# Substitutions in a minibinder against phosphoglycolate phosphatase

The target was phosphoglycolate phosphatase from Lawsonella.

Target sequence: MRGLIIDYAGVLEGPGADAESWKLLLSELRMNGIGIAVLTNIDSFDVPADLARWKETGYVDEIVMSSEIGVEKPDFEAFYAACRALGEDHKDCVCVDDSIENIHAAVRAGLIGVLYTAYDRTEAELRPLFNLH

Starting binder sequence: RRRIEMSGVFGGPDPDVLDAFLEEAEALEAEVLEAGLSREEADAAFAALKAKYNSEENRIRVDFVLKED

In silico complex, binder last:
């Protein structure tokens, strides 16, 4: 796989998130040439400061907001827009999201879907997908 | 209070298989929570559902955890 499309709310931030562990894993993925995009449904045109910091500090390559692209998850086009932002084919991308509806749509759109519930479990699922050990 | 967490990887399953899985998973979750299955009964039912769908052929690998508050 060549790209990771990751949700913000409920995954990188909020209850059950493990932001420090995510920073380590995302850095390792980027060091291995994997593109990282946040894909988030948000009505605001202003990027939240905490979200913007993930890109500014080098953990994330792209931030894709539904307000910017005019579509939102679970629309297939939201996933395709995130893949295009990375310059990757959607068939080479993994979607991480805590919503089964969004994962269902991502899989139907042709991405690999990983349903997020806890960091440690998700890390164990992502590592083989990206050939990390 | 009891809840069920599903996690896992969907590696491009056939759309009909994915839909069938999600329908059966939803029905089982409702039965566990509403009918009040014991932990042993719930574990056995989840194991059976996993045995039916978790395979290289289906491109589904999921797990279920029964949580209590």
């Amino acid at each position: 796989m060549r790209g990771l499309i990751i949700d913000y709310a409920g995954v990188l931030e909020g209850p059950g998130a493990d932001a420090e562990s995510w920073k380590l894993l995302l850095s390792e993925l980027r060091m291995n040439g994997i593109g990282i995009a946040v894909l988030t449904n948000i009505d605001s045109f202003d990027v939240p400061a905490d979200l913007a910091r993930w890109k500014e500090t080098g953990y994330v390559d792209e931030i894709v907001m539904s307000s910017e692209i005019g579509v939102e998850k679970p629309d297939f086009e939201a996933f395709y827009a995130a893949c295009r932002a990375l310059g990757e084919d959607h068939k080479d991308c993994v979607c991480v999201d805590d919503s089964i509806e969004n994962i269902h749509a991502a899989v139907r759109a042709g991405l690999i879907g990983v349903l997020y519930t806890a960091y440690d479990r998700t890390e164990a699922e992502l590592r083989p997908l990206f050939n990390l050990h | 209070r009891r809840r069920i967490e599903m996690s896992g990887v969907f590696g491009g399953p056939d759309p009909d298989v994915l839909d069938a899985f999600l329908e059966e998973a939803e029905a089982l979750e409702a039965e566990v929570l509403e009918a009040g299955l014991s932990r042993e009964e719930a574990d056995a039912a989840f194991a059976a559902l996993k045995a039916k769908y978790n395979s290289e052929e289906n491109r589904i690998r999921v797990d279920f955890v029964l949580k209590e508050d």

All structures and binding effects described here were model predictions, and experiments might show something different.

## Round 1: Ile4Glu + Asp16Gly

The predicted consequence of Ile4Glu + Asp16Gly was a large loss of binding. Neither Ile4, in the binder's first strand, nor Asp16, in its first helix, had made steady contact with the target, yet the variant could not be placed reliably. Glycine may have destabilized the helix, but the contacts offered no explanation.

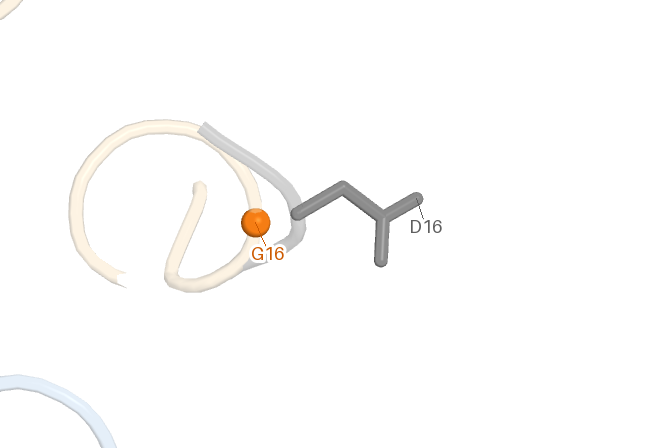
Asp16Gly, with the old side chain in gray and the new in orange; target residues, blue in the close-ups, were too distant to draw here. Throughout, dashed lines are the polar contacts of just the one model drawn; some don't hold up in repeat predictions, and the text doesn't count them.

## Round 2: Val9Trp + Pro13Tyr

Next came Val9Trp + Pro13Tyr, which was predicted to hurt binding severely. Binder Val9 had rested against target Val114 and Glu125, and Pro13, in the following loop, against target Val107. No dependable binding arrangement emerged with the aromatic replacements. Either could have been too bulky for its site.

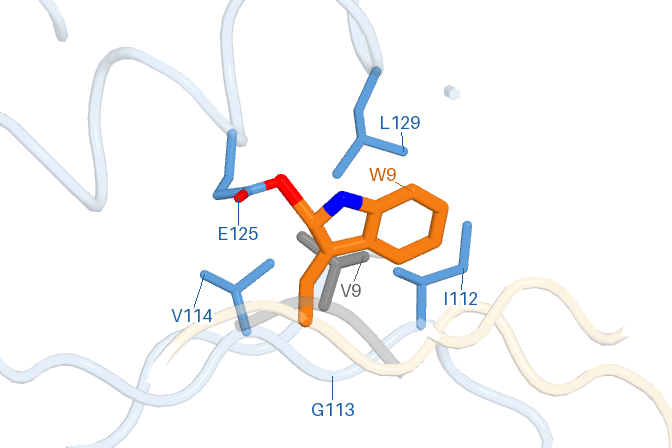
Val9Trp beside target Ile112, Gly113, Val114, Glu125 and Leu129.

## Round 3: Asp19Glu

Judged against the starting design, still the best so far, Asp19Glu conferred greatly diminished predicted binding. From the binder's first helix, Asp19 had formed a hydrogen bond with target His104 and a salt bridge with target Arg108. Glutamate kept the charge and added one methylene group, but the modelled complex was too uncertain to show why this mattered.

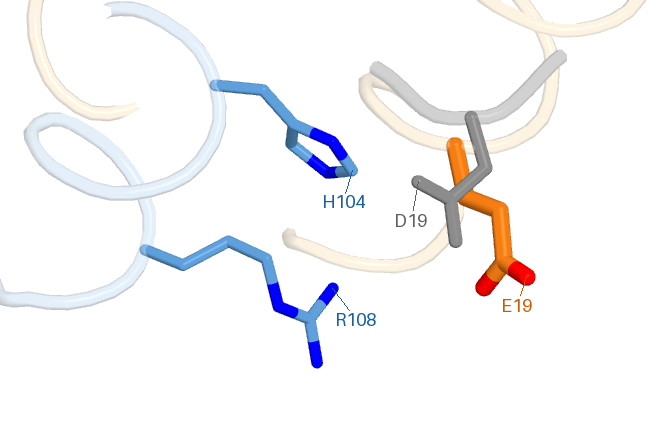
Asp19Glu beside target His104 and Arg108.

## Round 4: Leu22Phe + Ala25Ser

With Leu22Phe + Ala25Ser, both in the first helix, affinity was expected to increase. Phe22 lay against target Ile100 and His104, as leucine had, and its broad ring may have covered them better. Position 25 made no lasting contact before or after.

Elsewhere, binder Glu5 gained contact with target Thr117, and binder Leu18 and Asp19 settled against target Arg108, while binder Phe10 lost touch with target Ile100. Both substitutions were carried forward, although this round could not separate their effects.

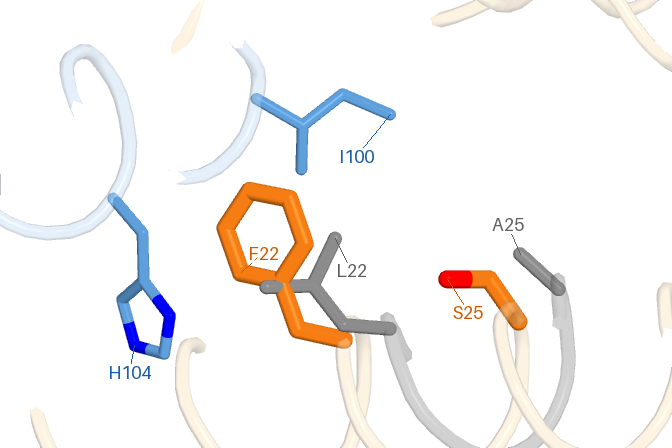
Leu22Phe + Ala25Ser with target Ile100 and His104.

## Round 5: Gly12Asn

For Gly12Asn, the computed effect on complex formation was a gain, and the substitution was kept. Neither residue at this loop position touched the target consistently, so contacts did not explain the result. Replacing a flexible glycine may have steadied the loop.

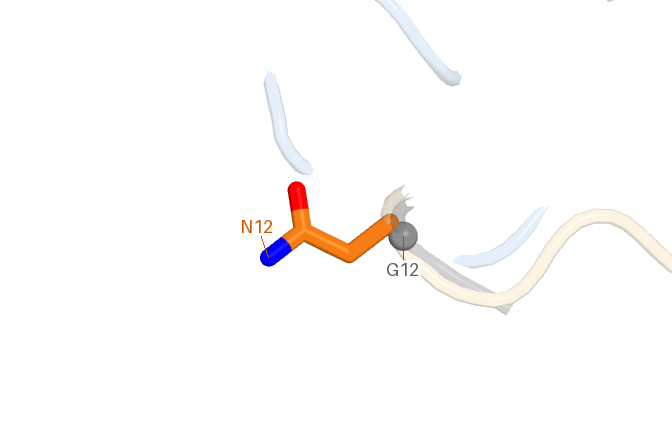
Gly12Asn, with no target residue close enough to draw.

## Round 6: Phe22Leu

The reversal Phe22Leu was predicted to hurt binding. Leucine still met target Ile100 and His104, and binder Phe10 regained its contact with Ile100, but binder Ser7 no longer packed against target Arg121. Because Ser25 remained in the binder, this comparison isolated a preference for phenylalanine at position 22, and Phe22 stayed.

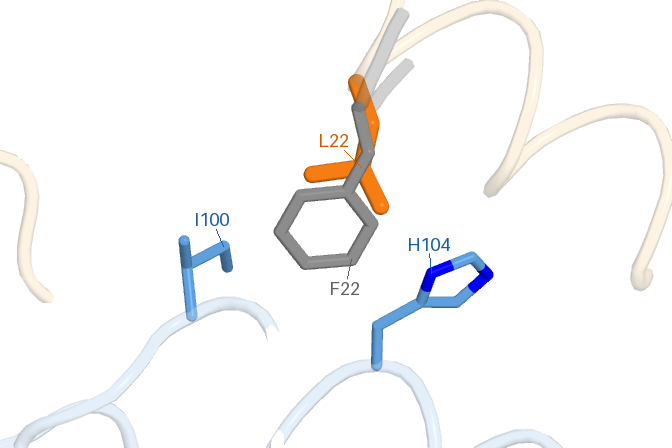
Phe22Leu beside target Ile100 and His104.

## Round 7: Pro13Ala

Relative to the best design so far, Pro13Ala gave much weaker modelled binding. The loop proline had leaned on target Val107, a contact that alanine did not maintain. Proline probably supplied both a nonpolar surface and a restraint on the loop's shape.

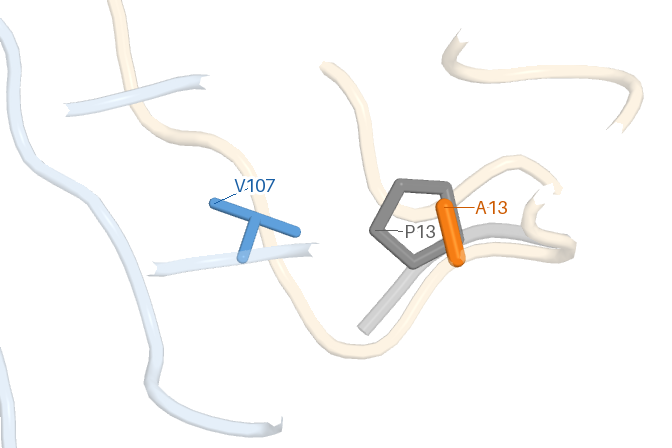
Pro13Ala beside target Val107.

## Round 8: Glu5Asp

After Glu5Asp, affinity was expected to decrease. Glu5, in the first strand, had lain against target Thr117, whereas aspartate found no steady partner. As the charge was unchanged, shorter reach was the likely cause.

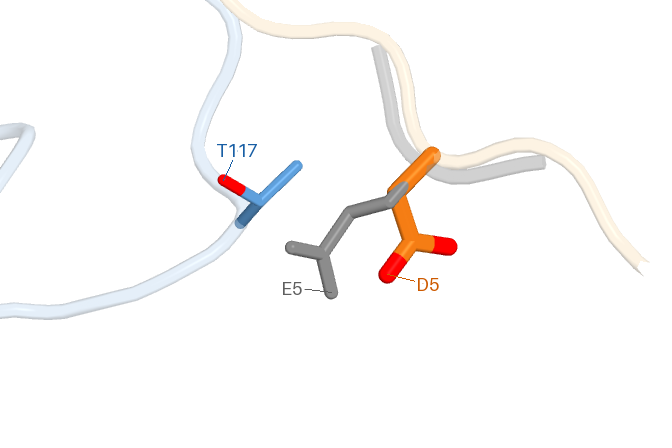
Glu5Asp beside target Thr117.

## Round 9: Ala45Arg

Ala45Arg made no appreciable difference to predicted complex formation. Neither side chain engaged the target from this site in the second helix, which probably explained why added bulk and charge were tolerated. The substitution was not retained.

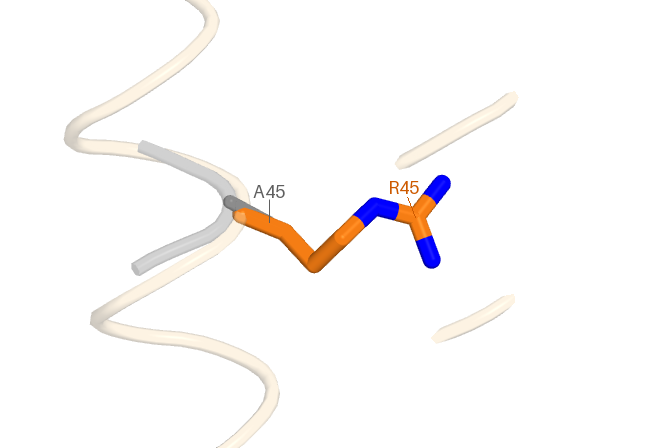
Ala45Arg, with no target residue near enough to show.

## Round 10: Phe22Gln

The next substitution, Phe22Gln, hurt predicted binding badly. Glutamine stayed against target His104 and formed hydrogen bonds with it and with target Arg108, but gave up target Ile100. Binder Phe10 picked up contact with Ile100, while binder Asp19 lost its hydrogen bond to His104. The new polar bonds apparently could not repay the loss of aromatic packing and of an existing bond.

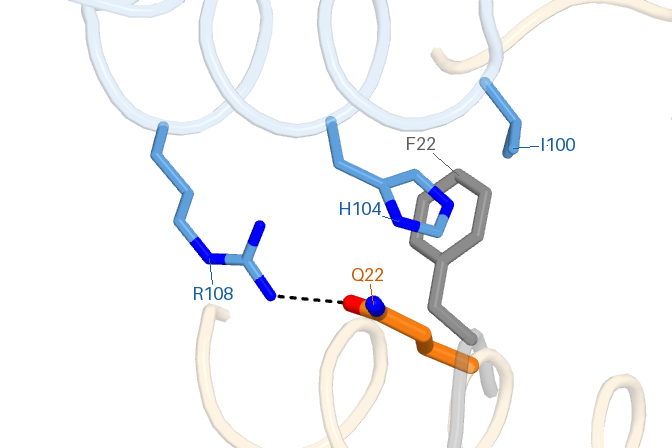
Phe22Gln with target Ile100, His104 and Arg108.

## Round 11: Ser7Val

Compared with the best design so far, Ser7Val conferred far poorer computed binding. Ser7, in the first strand, had formed a hydrogen bond with target Arg121. Valine touched target Thr117 and Arg121 but had no hydroxyl to make that bond. This loss seemed to outweigh a new salt bridge between binder Arg61 and target Glu125.

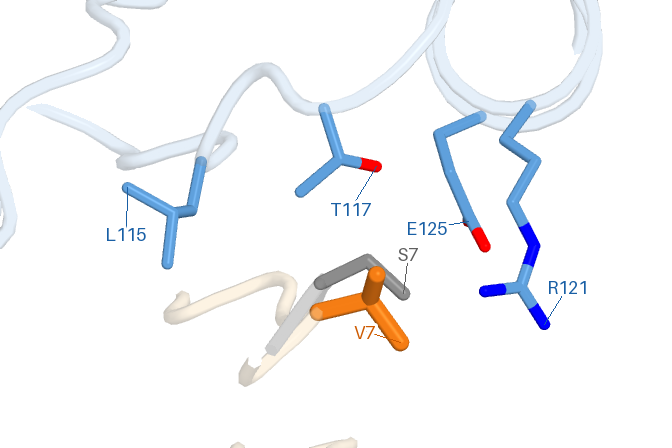
Ser7Val with target Leu115, Thr117, Arg121 and Glu125.

## Round 12: Val9His

With Val9His, affinity was expected to fall sharply. Valine had fitted against target Val114 and Glu125. Histidine left Val114, touched target Ile112 and Leu129, and added a hydrogen bond to Glu125.

Among other shifts along the strand, binder Gly8 lost its backbone hydrogen bond with target Leu115, and binder Met6 lost target Ile100 while gaining a backbone hydrogen bond to target Thr117. Target Arg121 acquired a salt bridge with binder Glu5 but also a like-charged neighbor, binder Lys67. The larger ring may have pushed the strand out of position.

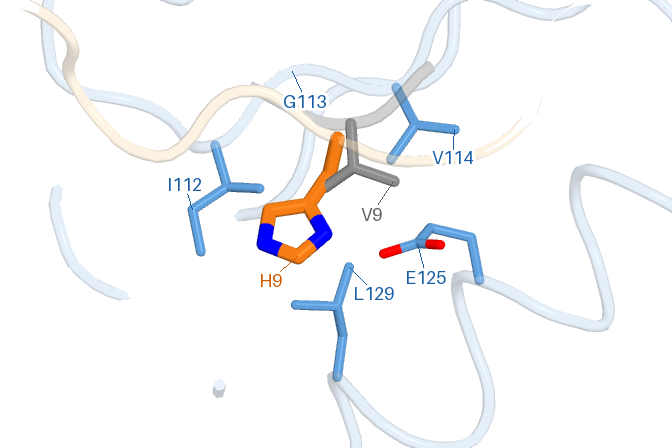
Val9His with target Ile112, Gly113, Val114, Glu125 and Leu129.

## Round 13: Glu5Ala + Phe10Leu

The modelled result of Glu5Ala + Phe10Leu, both in the first strand, was a large loss of binding. Ala5 only grazed target Thr117. Leu10 kept the backbone hydrogen bond with target Gly113 and the contact with target Val107, but exchanged target Ile103 for Leu115. Either smaller side chain could have loosened the fit.

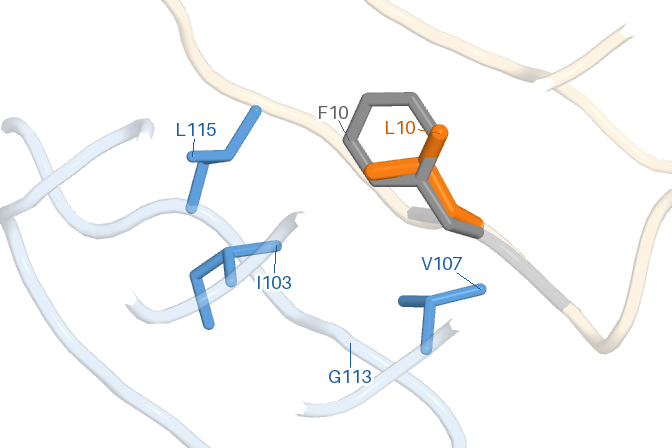
Phe10Leu with target Ile103, Val107, Gly113 and Leu115.

## Round 14: Gly11Ile

Then came Gly11Ile, which was predicted to help binding. The loop glycine had scarcely reached target Ile112, whereas isoleucine nestled against it, probably burying more nonpolar surface just beyond the paired strands. The substitution was carried forward.

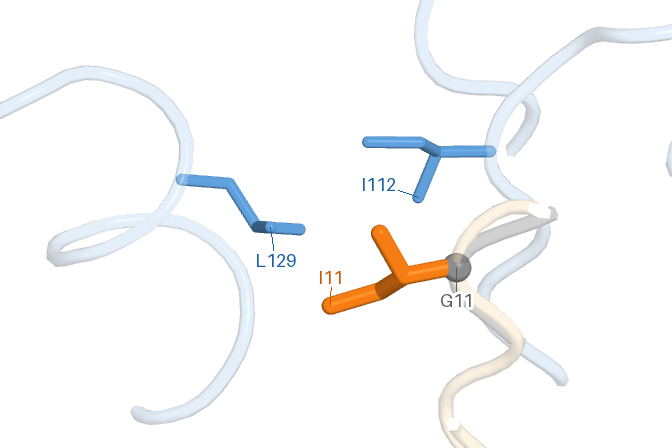
Gly11Ile beside target Ile112 and Leu129.

## Round 15: Leu18Phe + Phe22Leu

Against the design now carrying Ile11, Leu18Phe + Phe22Leu gave diminished predicted binding. The pair moved the aromatic ring one turn along the first helix. Phe18 kept leucine's contacts with target His104 and Val107 but lost target Arg108, while Leu22 still met target Ile100 and His104. Phe22Leu had been unfavorable alone, so the effect of Phe18 remained unclear.

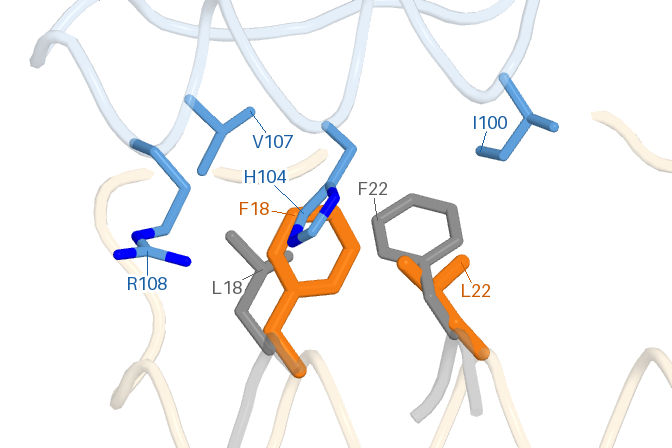
Leu18Phe + Phe22Leu with target Ile100, His104, Val107 and Arg108.

## Round 16: Met6Asp + Ser7Gln

Following Met6Asp + Ser7Gln, affinity was expected to drop steeply. Binder Met6 had covered target Ile100 and Leu115, which aspartate merely brushed. Gln7 touched target Arg121 without serine's hydrogen bond. A charge beside a nonpolar patch and the missing bond were both plausible causes.

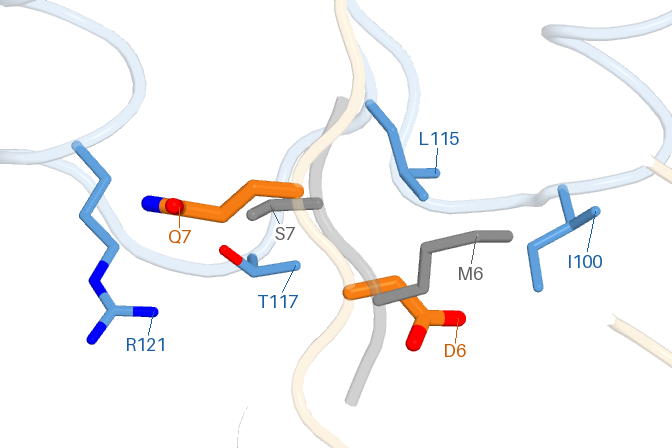
Met6Asp + Ser7Gln with target Ile100, Leu115, Thr117 and Arg121.

## Round 17: Phe10Ile

For Phe10Ile, the predicted consequence was a loss of binding. Isoleucine preserved the backbone bond to target Gly113 and the contact with target Val107, but not the one with target Ile103. New contacts of binder Glu5 with target Thr117 and binder Val62 with target Leu115 did not compensate. Leucine had also missed Ile103, suggesting that the ring's reach mattered.

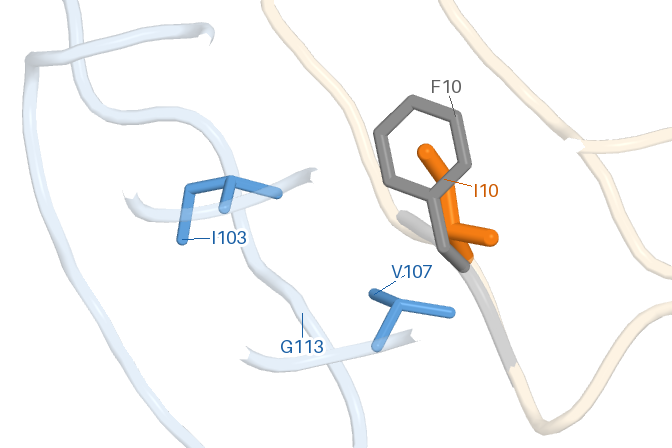
Phe10Ile with target Ile103, Val107 and Gly113.

## Round 18: Gly8Ile + Pro13Lys

The pair Gly8Ile + Pro13Lys hurt computed binding greatly. Binder Gly8 had paired with the backbone of target Leu115, and binder Pro13 had touched target Val107, but the variant had no reliable placement. Isoleucine may have crowded the paired strands, although removing the proline had already been costly on its own.

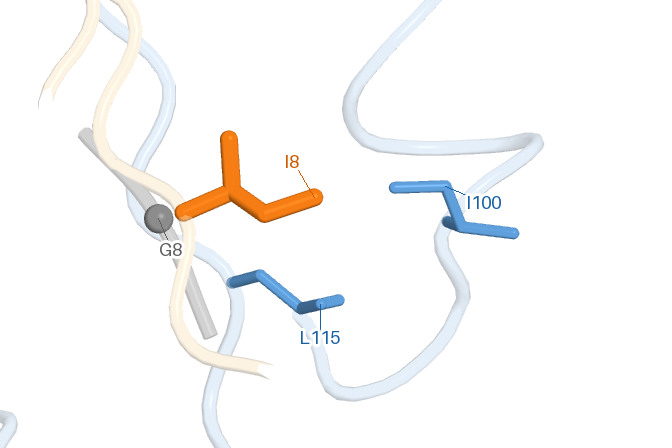
Gly8Ile beside target Ile100 and Leu115.

## Round 19: Met6Ile + Asp19Glu

Judged against the best design so far, Met6Ile + Asp19Glu left predicted binding about the same and was not adopted. Ile6 retained target Leu115 but lost Ile100. Glu19 preserved the hydrogen bond to target His104 and the salt bridge to target Arg108, and also lay against that arginine. Binder Pro15 lost contact with Arg108, while binder Glu5 regained target Thr117.

Asp19Glu alone had been very damaging in the starting design, so its effect apparently depended on the surrounding sequence.

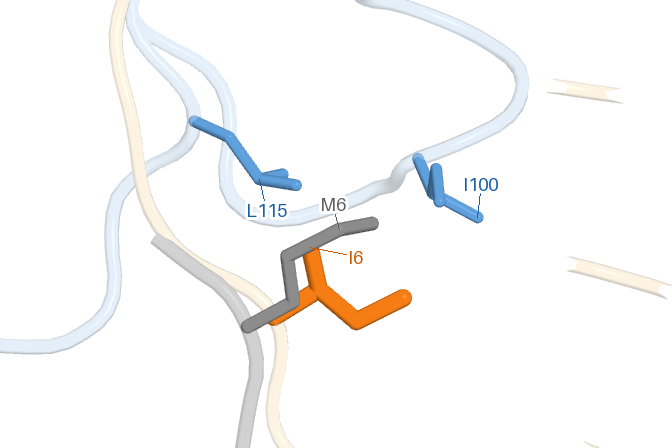
Met6Ile beside target Ile100 and Leu115.

## The final design

The best design overall carried Gly11Ile + Gly12Asn + Leu22Phe + Ala25Ser. It was predicted to bind far better than the starting design, and its interface was modelled with confidence.

Final binder sequence: RRRIEMSGVFINPDPDVLDAFFEESEALEAEVLEAGLSREEADAAFAALKAKYNSEENRIRVDFVLKED

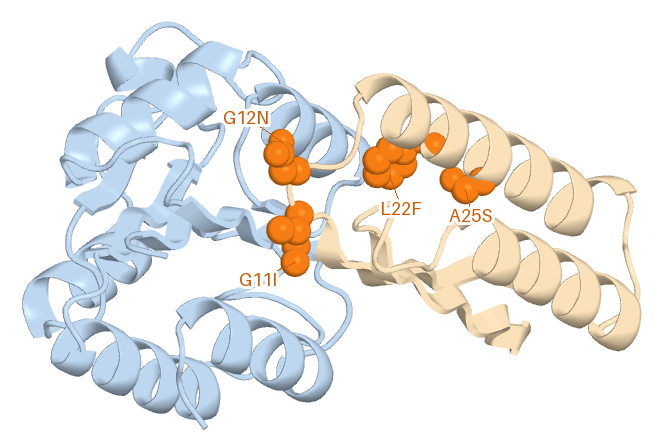
The final complex, with the target in pale blue, the binder in pale orange and the side chains that differed from the start as orange spheres.

## What the target wanted from a binder

The predictions favored a binder strand paired through the backbones of Gly8 and Phe10 with target Leu115 and Gly113. Along it, they favored a nonpolar residue at position 6 against target Leu115, serine at 7 to bond with target Arg121, compact valine at 9 against target Val114, and phenylalanine at 10 to reach target Ile103. In the binder's loop, Ile11 and Pro13 covered target Ile112 and Val107, and asparagine was preferred to glycine at 12 despite making no steady contact.

On the binder's first helix, the favored arrangement placed aromatic Phe22 over target Ile100 and His104, Leu18 against target His104, Val107 and Arg108, and an acidic residue at 19 bonded to His104 and Arg108, with aspartate the safer choice.

The predictions argued against large rings at binder position 9, smaller side chains at 10 or 22, and removal of the Ser7 hydroxyl or Pro13. They also disfavored new polar bonds gained at the expense of nonpolar packing or backbone pairing.